The starting design is a 66-residue minibinder set against ribosomal RNA large subunit methyltransferase H from an unclassified Lactobacillus. All structures and outcomes here are computed, not measured.

Target sequence: MLKIKIIAVGKIKEKYFQAGIDEYQKRMQIFAKTELITVSEEKFNGTPGEQQIKKIVEQEALRINEQIKPGEYVIANMIQGKQLSSIEFAKEISKIELTSSTIDFIIGGSYGLPDNFQRDLAISFGKMTFPHQLFRLVLCEQIYRALMINNHRQYHK

Starting binder: DEEEDKEELIELMDSVHEAADNGEFKDEEDFDEFVENLMEEKPFSDDPEFAKAIRQLIEILKHMFF

Predicted starting complex, target first:
């Protein structure tokens, strides 16, 4: 059975976002083992400059990398990533399952991920700025949708 | 109400998800009409932060289909 890890920077503050995430995680468990892992944000007093932002994202990336095991397929959510339709996303997951038993989805903090973050695939949900809590919820729903597509072909005829 | 906000959030996502799975959106206009009709039938909470989150959610979902 496929295992899905979602590794994200920062705590969910709003209870309705957390409840939505929990609901879609529960639904995903019909098709895959799931694990949601939160790593700490790197704190900075005030508004960081370019050099401070670089250090922030590098420290957060170190914490993320501690949660990634060798051999796991790594999908990073990055602004420069591939923009995939729900059908294309489902196809990518199905393709990855042929060679990997675990997929790690990475969501960076407020300043994203370093450009050189090690990943097998980078995806994007667009260039718009969102709270990362909302982005986490959308990712959970889209993973669930992809699993539904891959297991319920009758909805795509 | 946190319970009510959760229900509204999940219902929105489930309704859009089901419509997309059934092939109901051919273009952005179909999506916009679907969302407008859905929101007229069941207005969401007046809480400004929740309303903003819902509008952002709609934009993300639209972007993912088109």
């Amino acid at each position: 059975m496929l295992k899905i890890k979602i590794i994200a920077v920062g705590k969910i503050k709003e209870k309705y976002f957390q409840a939505g995430i929990d609901e879609y995680q529960k639904r995903m468990q019909i098709f895959a083992k799931t694990e949601l892992i939160t790593v700490s944000e790197e704190k900075f007093n005030g508004t960081p400059g370019e050099q401070q932002i670089k250090k922030i994202v590098e420290q957060e990336a170190l914490r993320i990398n501690e949660q990634i095991k060798p051999g796991e397929y790594v999908i990073a959510n990055m602004i420069q990533g591939k923009q995939l339709s729900s059908i294309e996303f489902a196809k990518e997951i199905s393709k990855i399952e042929l060679t990997s038993s675990t997929i790690d989805f990475i969501i960076g903090g407020s300043y994203g991920l370093p450009d050189n973050f090690q990943r097998d695939l980078a995806i994007s949900f667009g260039k718009m700025t969102f709270p990362h809590q909302l982005f986490r919820l959308v990712l959970c729903e889209q993973i669930y949708r992809a699993l539904m597509i891959n297991n319920h072909r009758q909805y795509h005829k | 109400d946190e319970e009510e906000d959760k229900e509204e959030l999940i219902e929105l996502m489930d309704s859009v998800h089901e419509a997309a799975d059934n092939g109901e959106f051919k273009d952005e206009e179909d999506f916009d009409e679907f969302v407008e009709n859905l929101m007229e039938e069941k207005p969401f909470s007046d809480d400004p932060e929740f309303a903003k989150a819902i509008r952002q959610l709609i934009e993300i979902l639209k972007h993912m289909f088109f």

The binder docks with two helices. Helix 1 lays L9, I10 and M13 along a target surface that includes Y16, G20, Y24 and L137, while its D14, H17 and D21 make polar contacts with target R27, E141 and R145, respectively. Helix 3 rests F50 against target Y16 and brings L57, I60 and M64 to a largely hydrophobic patch around target F125, F130, L134 and V138. Every edit is to the binder, and the parent sequence is the best design up to that round.

## Round 1: L9G and Q56R

With L9G and Q56R in place, the binder is predicted to underperform the parent sequence, which stays. L9 lay against target Y16 and L137, and Q56 against target F130 and L134. The variant has no reliable pose. Glycine removes a hydrophobic side chain and destabilizes helices, while arginine brings charge to a greasy patch, so either could be responsible.

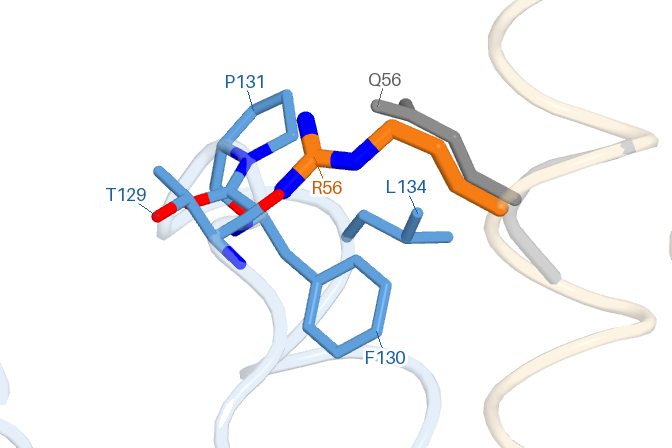
Q56R, with the variant laid onto the earlier pose near target F130, P131 and L134; the old side chain is gray, the new one orange and target residues blue. Throughout, dashed lines are the polar contacts of just the one model drawn; the text goes by what most predictions agree on, which may be fewer bonds.

## Round 2: Q56Y and H63Q

Predicted binding after Q56Y and H63Q is on par with the parent sequence, so neither is kept. Y56 still touches target L134 but leaves F130. Position 63 trades a hydrogen bond to target Q83 for contact with M128 and F130. These helix 3 positions seem tolerant, though the edits could also cancel.

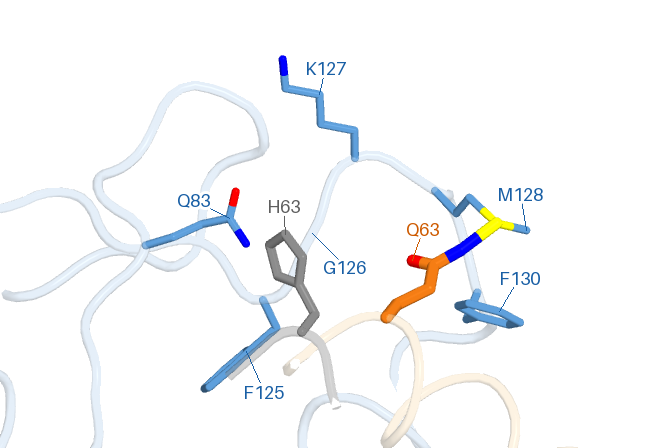
H63Q with target Q83, M128 and F130.

## Round 3: M64W

In the M64W variant, the modelled bond with the target is about as strong as in the parent sequence. Tryptophan keeps methionine's contacts with target F125 and Q142 and also reaches F89. There appears to be room for a large ring but no reward for it, and M64 stays.

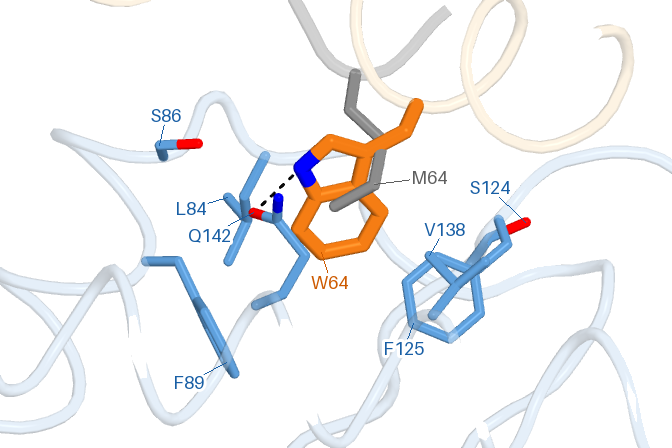
M64W among target F89, F125 and Q142.

## Round 4: L9N, A20D, D21R and E59G

Against the parent sequence, the variant with L9N, A20D, D21R and E59G loses heavily on predicted affinity and is dropped. Its placement is too uncertain to read contacts from. Asparagine puts a polar group where L9 met target Y16 and L137. A20 only grazed target R145, but D21 formed a salt bridge with it, which arginine cannot. E59 had no stable contact, though glycine may weaken helix 3. The blame cannot be divided.

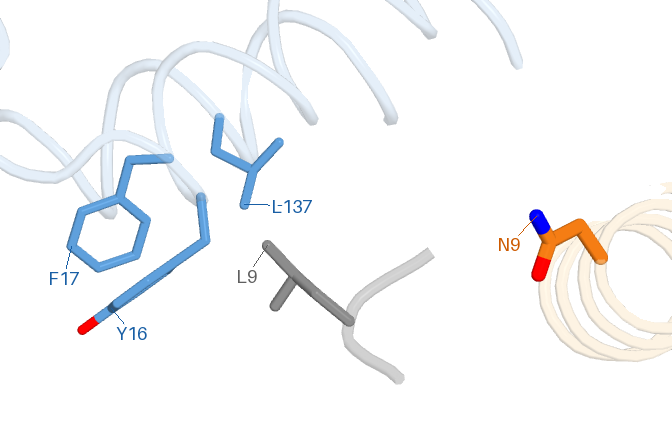
L9N, with the variant laid onto the earlier pose beside target Y16, F17 and L137.

## Round 5: D21E

For D21E, the predicted call is better, and this becomes the parent sequence. Both acids form a salt bridge with target R145, and elsewhere a backbone hydrogen bond appears between binder E49 and target Y16. The longer glutamate may reach more comfortably and generally suits a helix better than aspartate, but the contacts do not settle the cause.

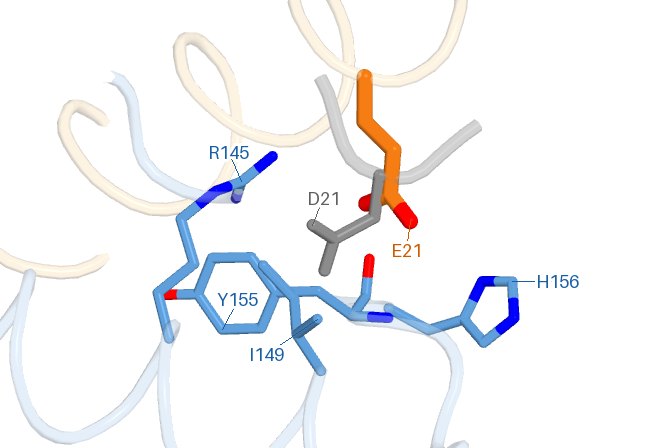
D21E with target R145, I149 and Y155.

## Round 6: D14M and F50W

Should the binder carry D14M and F50W, its affinity is expected to fall sharply, so the parent sequence stands. No trustworthy pose emerges. Methionine cannot reproduce D14's hydrogen bond to target Y24 or its salt bridge with R27. Tryptophan may also be too bulky where F50 met target Y16.

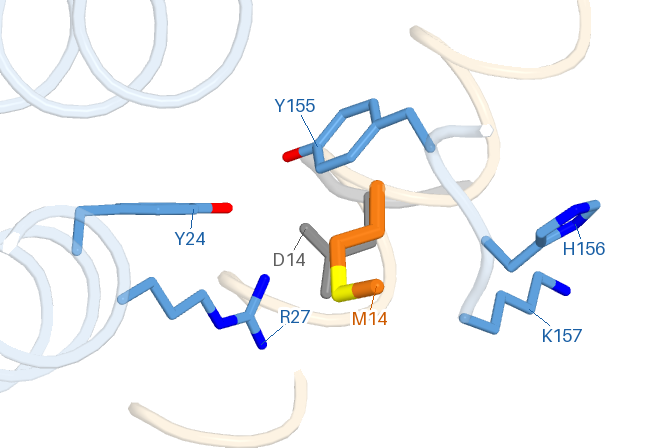
D14M, with the variant laid onto the earlier pose near target Y24 and R27.

## Round 7: E2V and H17R

With E2V and H17R, the binder is predicted to outperform the parent sequence, and both carry forward. V2 still touches target K15 but gives up a salt bridge to it. H17 hydrogen-bonded to target E141; R17 forms a salt bridge there, hydrogen-bonds to S86 and Q142, and touches Y155, despite sitting near the like-charged R145. Binder M13 gains target V138, while a few contacts elsewhere lapse, including that of binder L9 with L137. Arginine's reach is a plausible cause, but V2 may contribute.

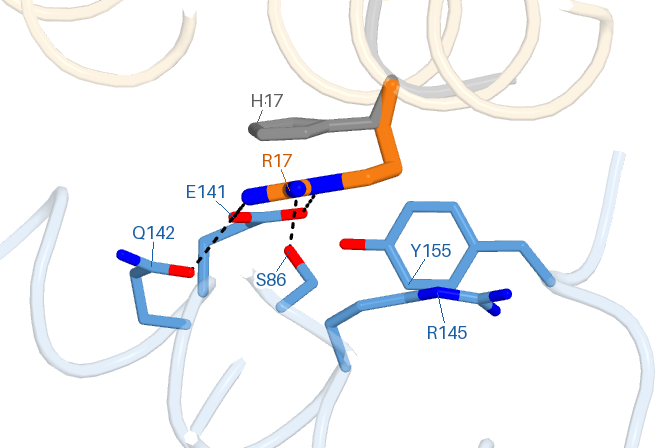
H17R among target S86, E141, Q142, R145 and Y155.

## Round 8: E49K

Computed binding after E49K is level with the parent sequence, and the edit is set aside. Binder E49 only brushed target Y16, whereas lysine forms a salt bridge with target E14. A bridge at the rim probably pays little because water competes for both charges.

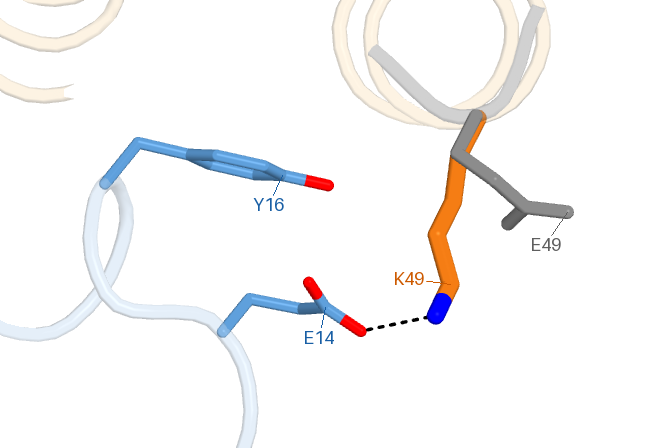
E49K near target E14 and Y16.

## Round 9: D5Q and F65L

In the variant with D5Q and F65L, the predicted bond is stronger than in the parent sequence, so both are adopted. Q5 sits against target Y16 as D5 did, and position 65 has no lasting target contact either way. Nearby, binder H63 gains target G126 and M64 regains F125. The end of helix 3 may settle differently, but the edited residues' own contacts do not explain the gain.

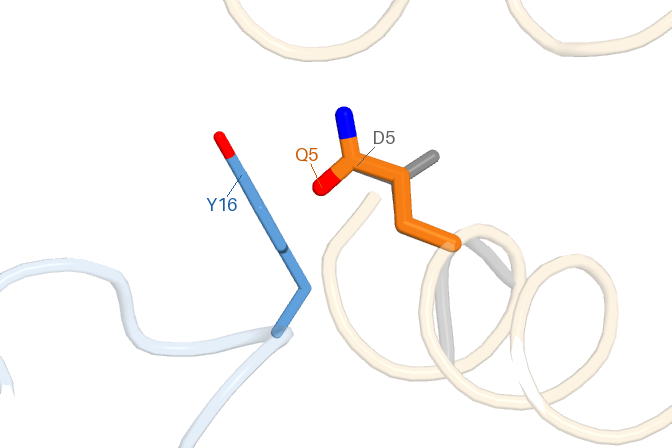
D5Q beside target Y16.

## Round 10: F50L and E59D

Against the parent sequence, the variant with F50L and E59D loses on predicted affinity and is discarded. L50 still meets target Y16 and D59 still meets F130, but both side chains are smaller. Binder A53 loses Y16, while K6 gains target G20. Since F50W also appeared in a weaker design, phenylalanine may be the right fit here, although neither edit was tested alone.

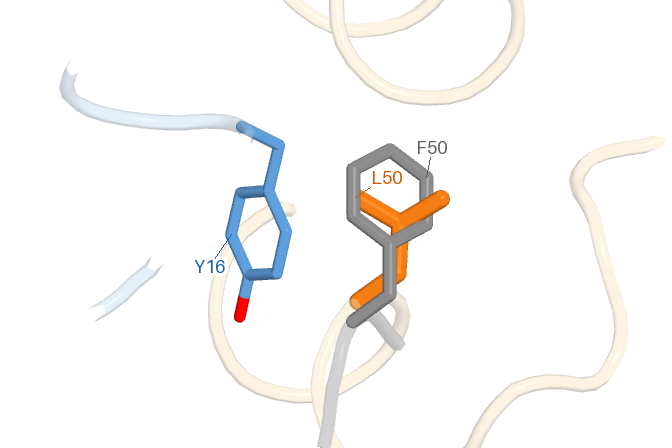
F50L beside target Y16.

## Round 11: Q5F and D14N

For Q5F with D14N, the predicted call is worse, and neither is retained. F5 stays against target Y16. N14 loses the links to target Y24 and R27 and hydrogen-bonds to Y155 instead. Contacts shift along helix 1, with binder V2 leaving target K15 and L9 moving from Y16 to G20 and Y24. Together with D14M, this suggests that the negative charge at 14 helps position the helix, though F5 could also disturb it.

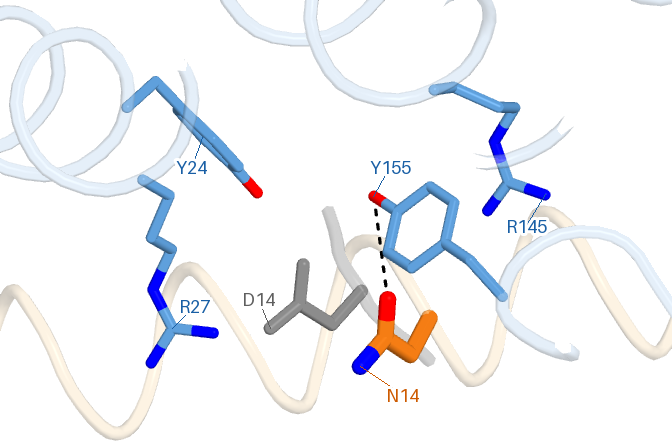
D14N with target Y24, R27 and Y155.

## Round 12: E21Q and E49S

Should the binder carry E21Q and E49S, its affinity is expected to hold steady, leaving the parent sequence unchanged. Q21 loses the salt bridge and only skims target R145 and I149. S49 removes a charge close to the like-charged target E14 and grazes Y16. Either the effects offset, or the bridge from 21 matters little now that binder R17 is present.

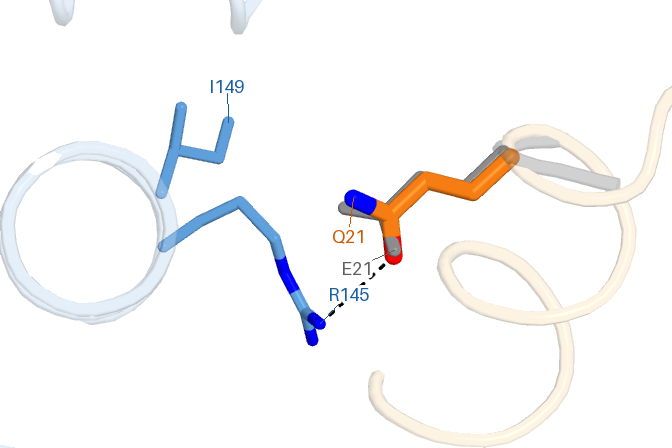
E21Q near target R145 and I149.

## Round 13: D14E and H63S

With D14E and H63S, the binder is predicted to match the parent sequence, which remains in place. Binder E14 preserves the hydrogen bond to target Y24 and the salt bridge with R27, so either acid seems to serve. S63 exchanges histidine's contacts with target G126 and M128 for backbone-mediated hydrogen bonds with Q83 and F125, again suggesting a forgiving position.

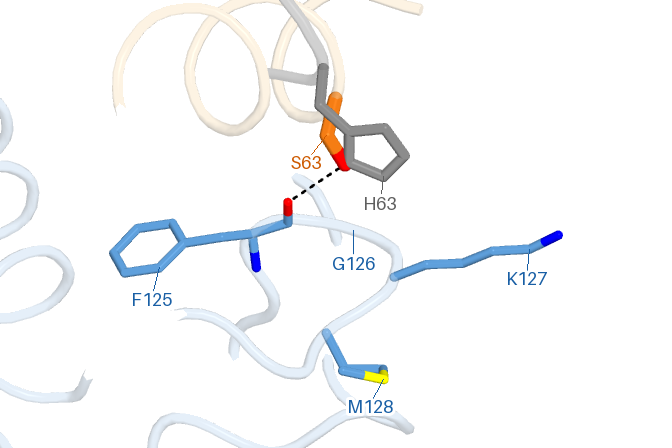
H63S beside target F125, G126 and M128.

## Round 14: M13I, D14E, E18D and I60M

Predicted binding after M13I, D14E, E18D and I60M is better than that of the parent sequence, and all four go forward. I13 keeps target L137 and E141 but releases Y24 and V138. Binder E14 lies against Y24 while preserving its polar links. D18 forms a salt bridge with target R145, where E18 had no regular partner. M60 retains target F130, L134, F135 and V138 and extends to F125, as a flexible hydrophobic chain can. Binder L9 also touches target F17 and L137. Better filling at 60 and the new bridge are both plausible causes, but neither is isolated.

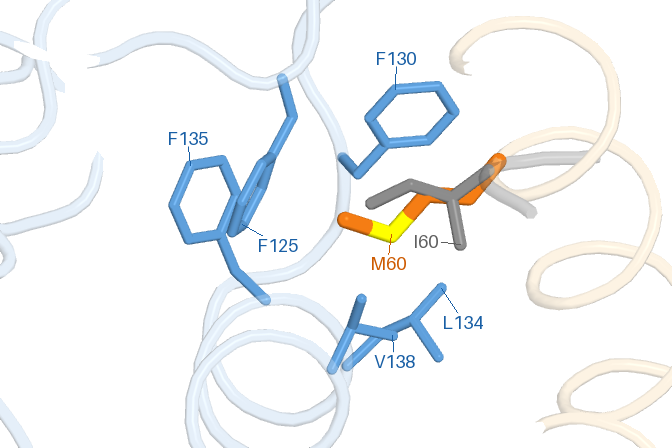
I60M among target F125, F130, L134, F135 and V138.

## Round 15: E49Q and L57E

In the variant with E49Q and L57E, the modelled bond is far weaker than in the parent sequence, and the pair is rejected. Position 49 goes from brushing target Y16 to no consistent contact. L57 lay against target L134, whereas E57 touches target F17. Binder I13 loses target L137, and binder R17 and E21 no longer lie against R145. Because 49 has tolerated lysine and serine, the likelier cause is placing a charge against a hydrophobic surface at 57.

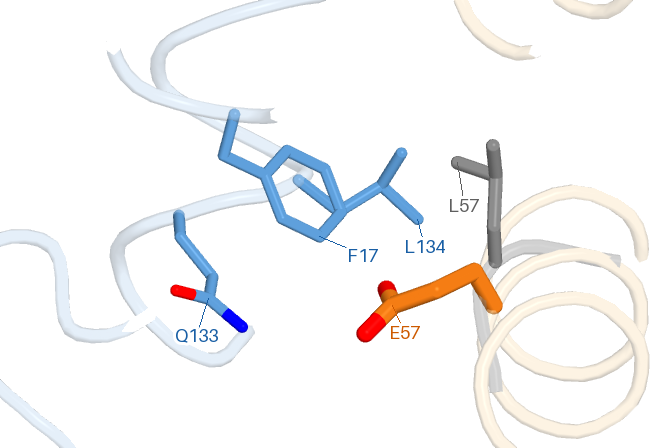
L57E, with the old binder laid onto the new pose near target F17 and L134.

## Round 16: R17F and E21R

Against the parent sequence, the variant with R17F and E21R ties on predicted affinity and is not kept. Binder F17 rests against target Q142 and R145, giving up the salt bridge to E141 and the hydrogen bond to S86. R21 loses glutamate's links to target S86 and R145 and just reaches I149. An aromatic ring beside R145, with the repulsion from binder R17 gone, may compensate. These polar links appear replaceable.

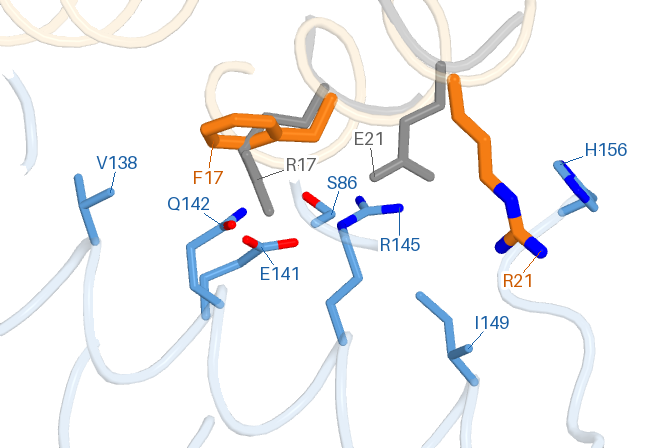
R17F and E21R near target S86, E141, Q142, R145 and I149.

## Round 17: Q5A, L9Y, D18M and L57T

For Q5A, L9Y, D18M and L57T together, the predicted call is far worse, so the parent sequence holds. A5 still touches target Y16, Y9 keeps target Y16, F17 and L137, and T57 keeps L134. M18 loses the bridge to target R145 and only grazes Y155. Binder I13 leaves L137, and new polar links from binder D47 to target K15 and Y16 do not rescue the design. A bulky tyrosine at 9 and a small, polar threonine at 57 may fit poorly even with the same neighbors, though no single edit can be blamed.

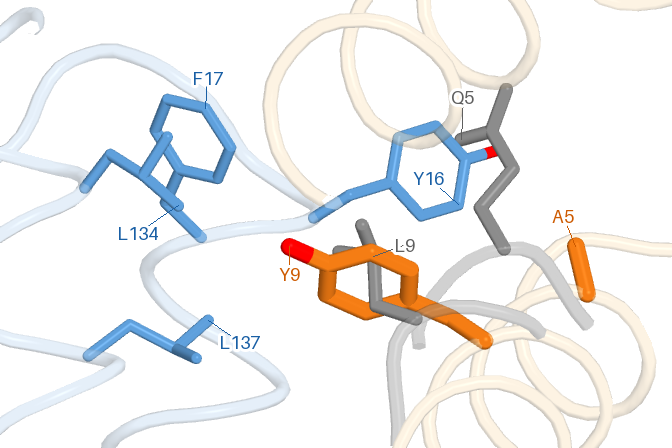
L9Y and Q5A with target Y16, F17, L134 and L137.

## The final design

The best design comes from round 14 and carries E2V, D5Q, M13I, D14E, H17R, E18D, D21E, I60M and F65L. It is predicted to bind far better than the start, with a confidently modelled interface.

Final binder: DVEEQKEELIELIESVRDAAENGEFKDEEDFDEFVENLMEEKPFSDDPEFAKAIRQLIEMLKHMLF

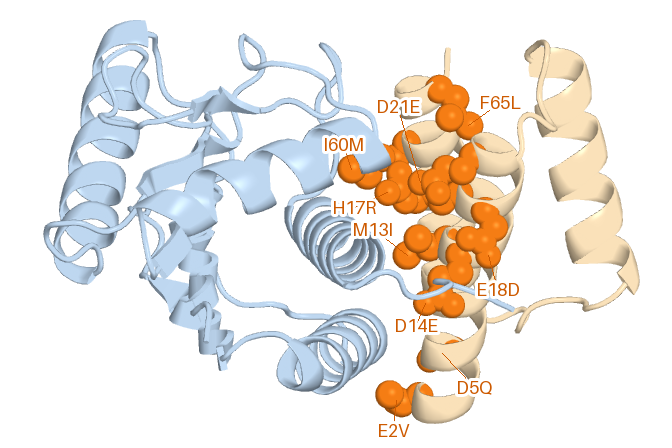
The final complex, with the target pale blue, the binder pale orange and side chains that differ from the start as orange spheres.

The predictions favor a hydrophobic center with acids along one edge. That means binder leucines at 9 and 57 facing target L137 and L134, phenylalanine at 50 against target Y16, and aliphatic side chains at 13 and 60, the latter reaching into the patch around target F125, F130 and V138. Binder position 14 does best with aspartate or glutamate facing target Y24 and R27. The best design also has arginine at 17 for target E141 and acids at 18 and 21 for target R145, although 17 and 21 accept another combination. Binder positions 49, 63 and 64 look permissive.

The predictions argue against polar, charged or very differently sized replacements at 9 and 57, resizing F50, and removing the charge at 14. Those changes all came alongside other edits, so treat them as patterns rather than proven causes.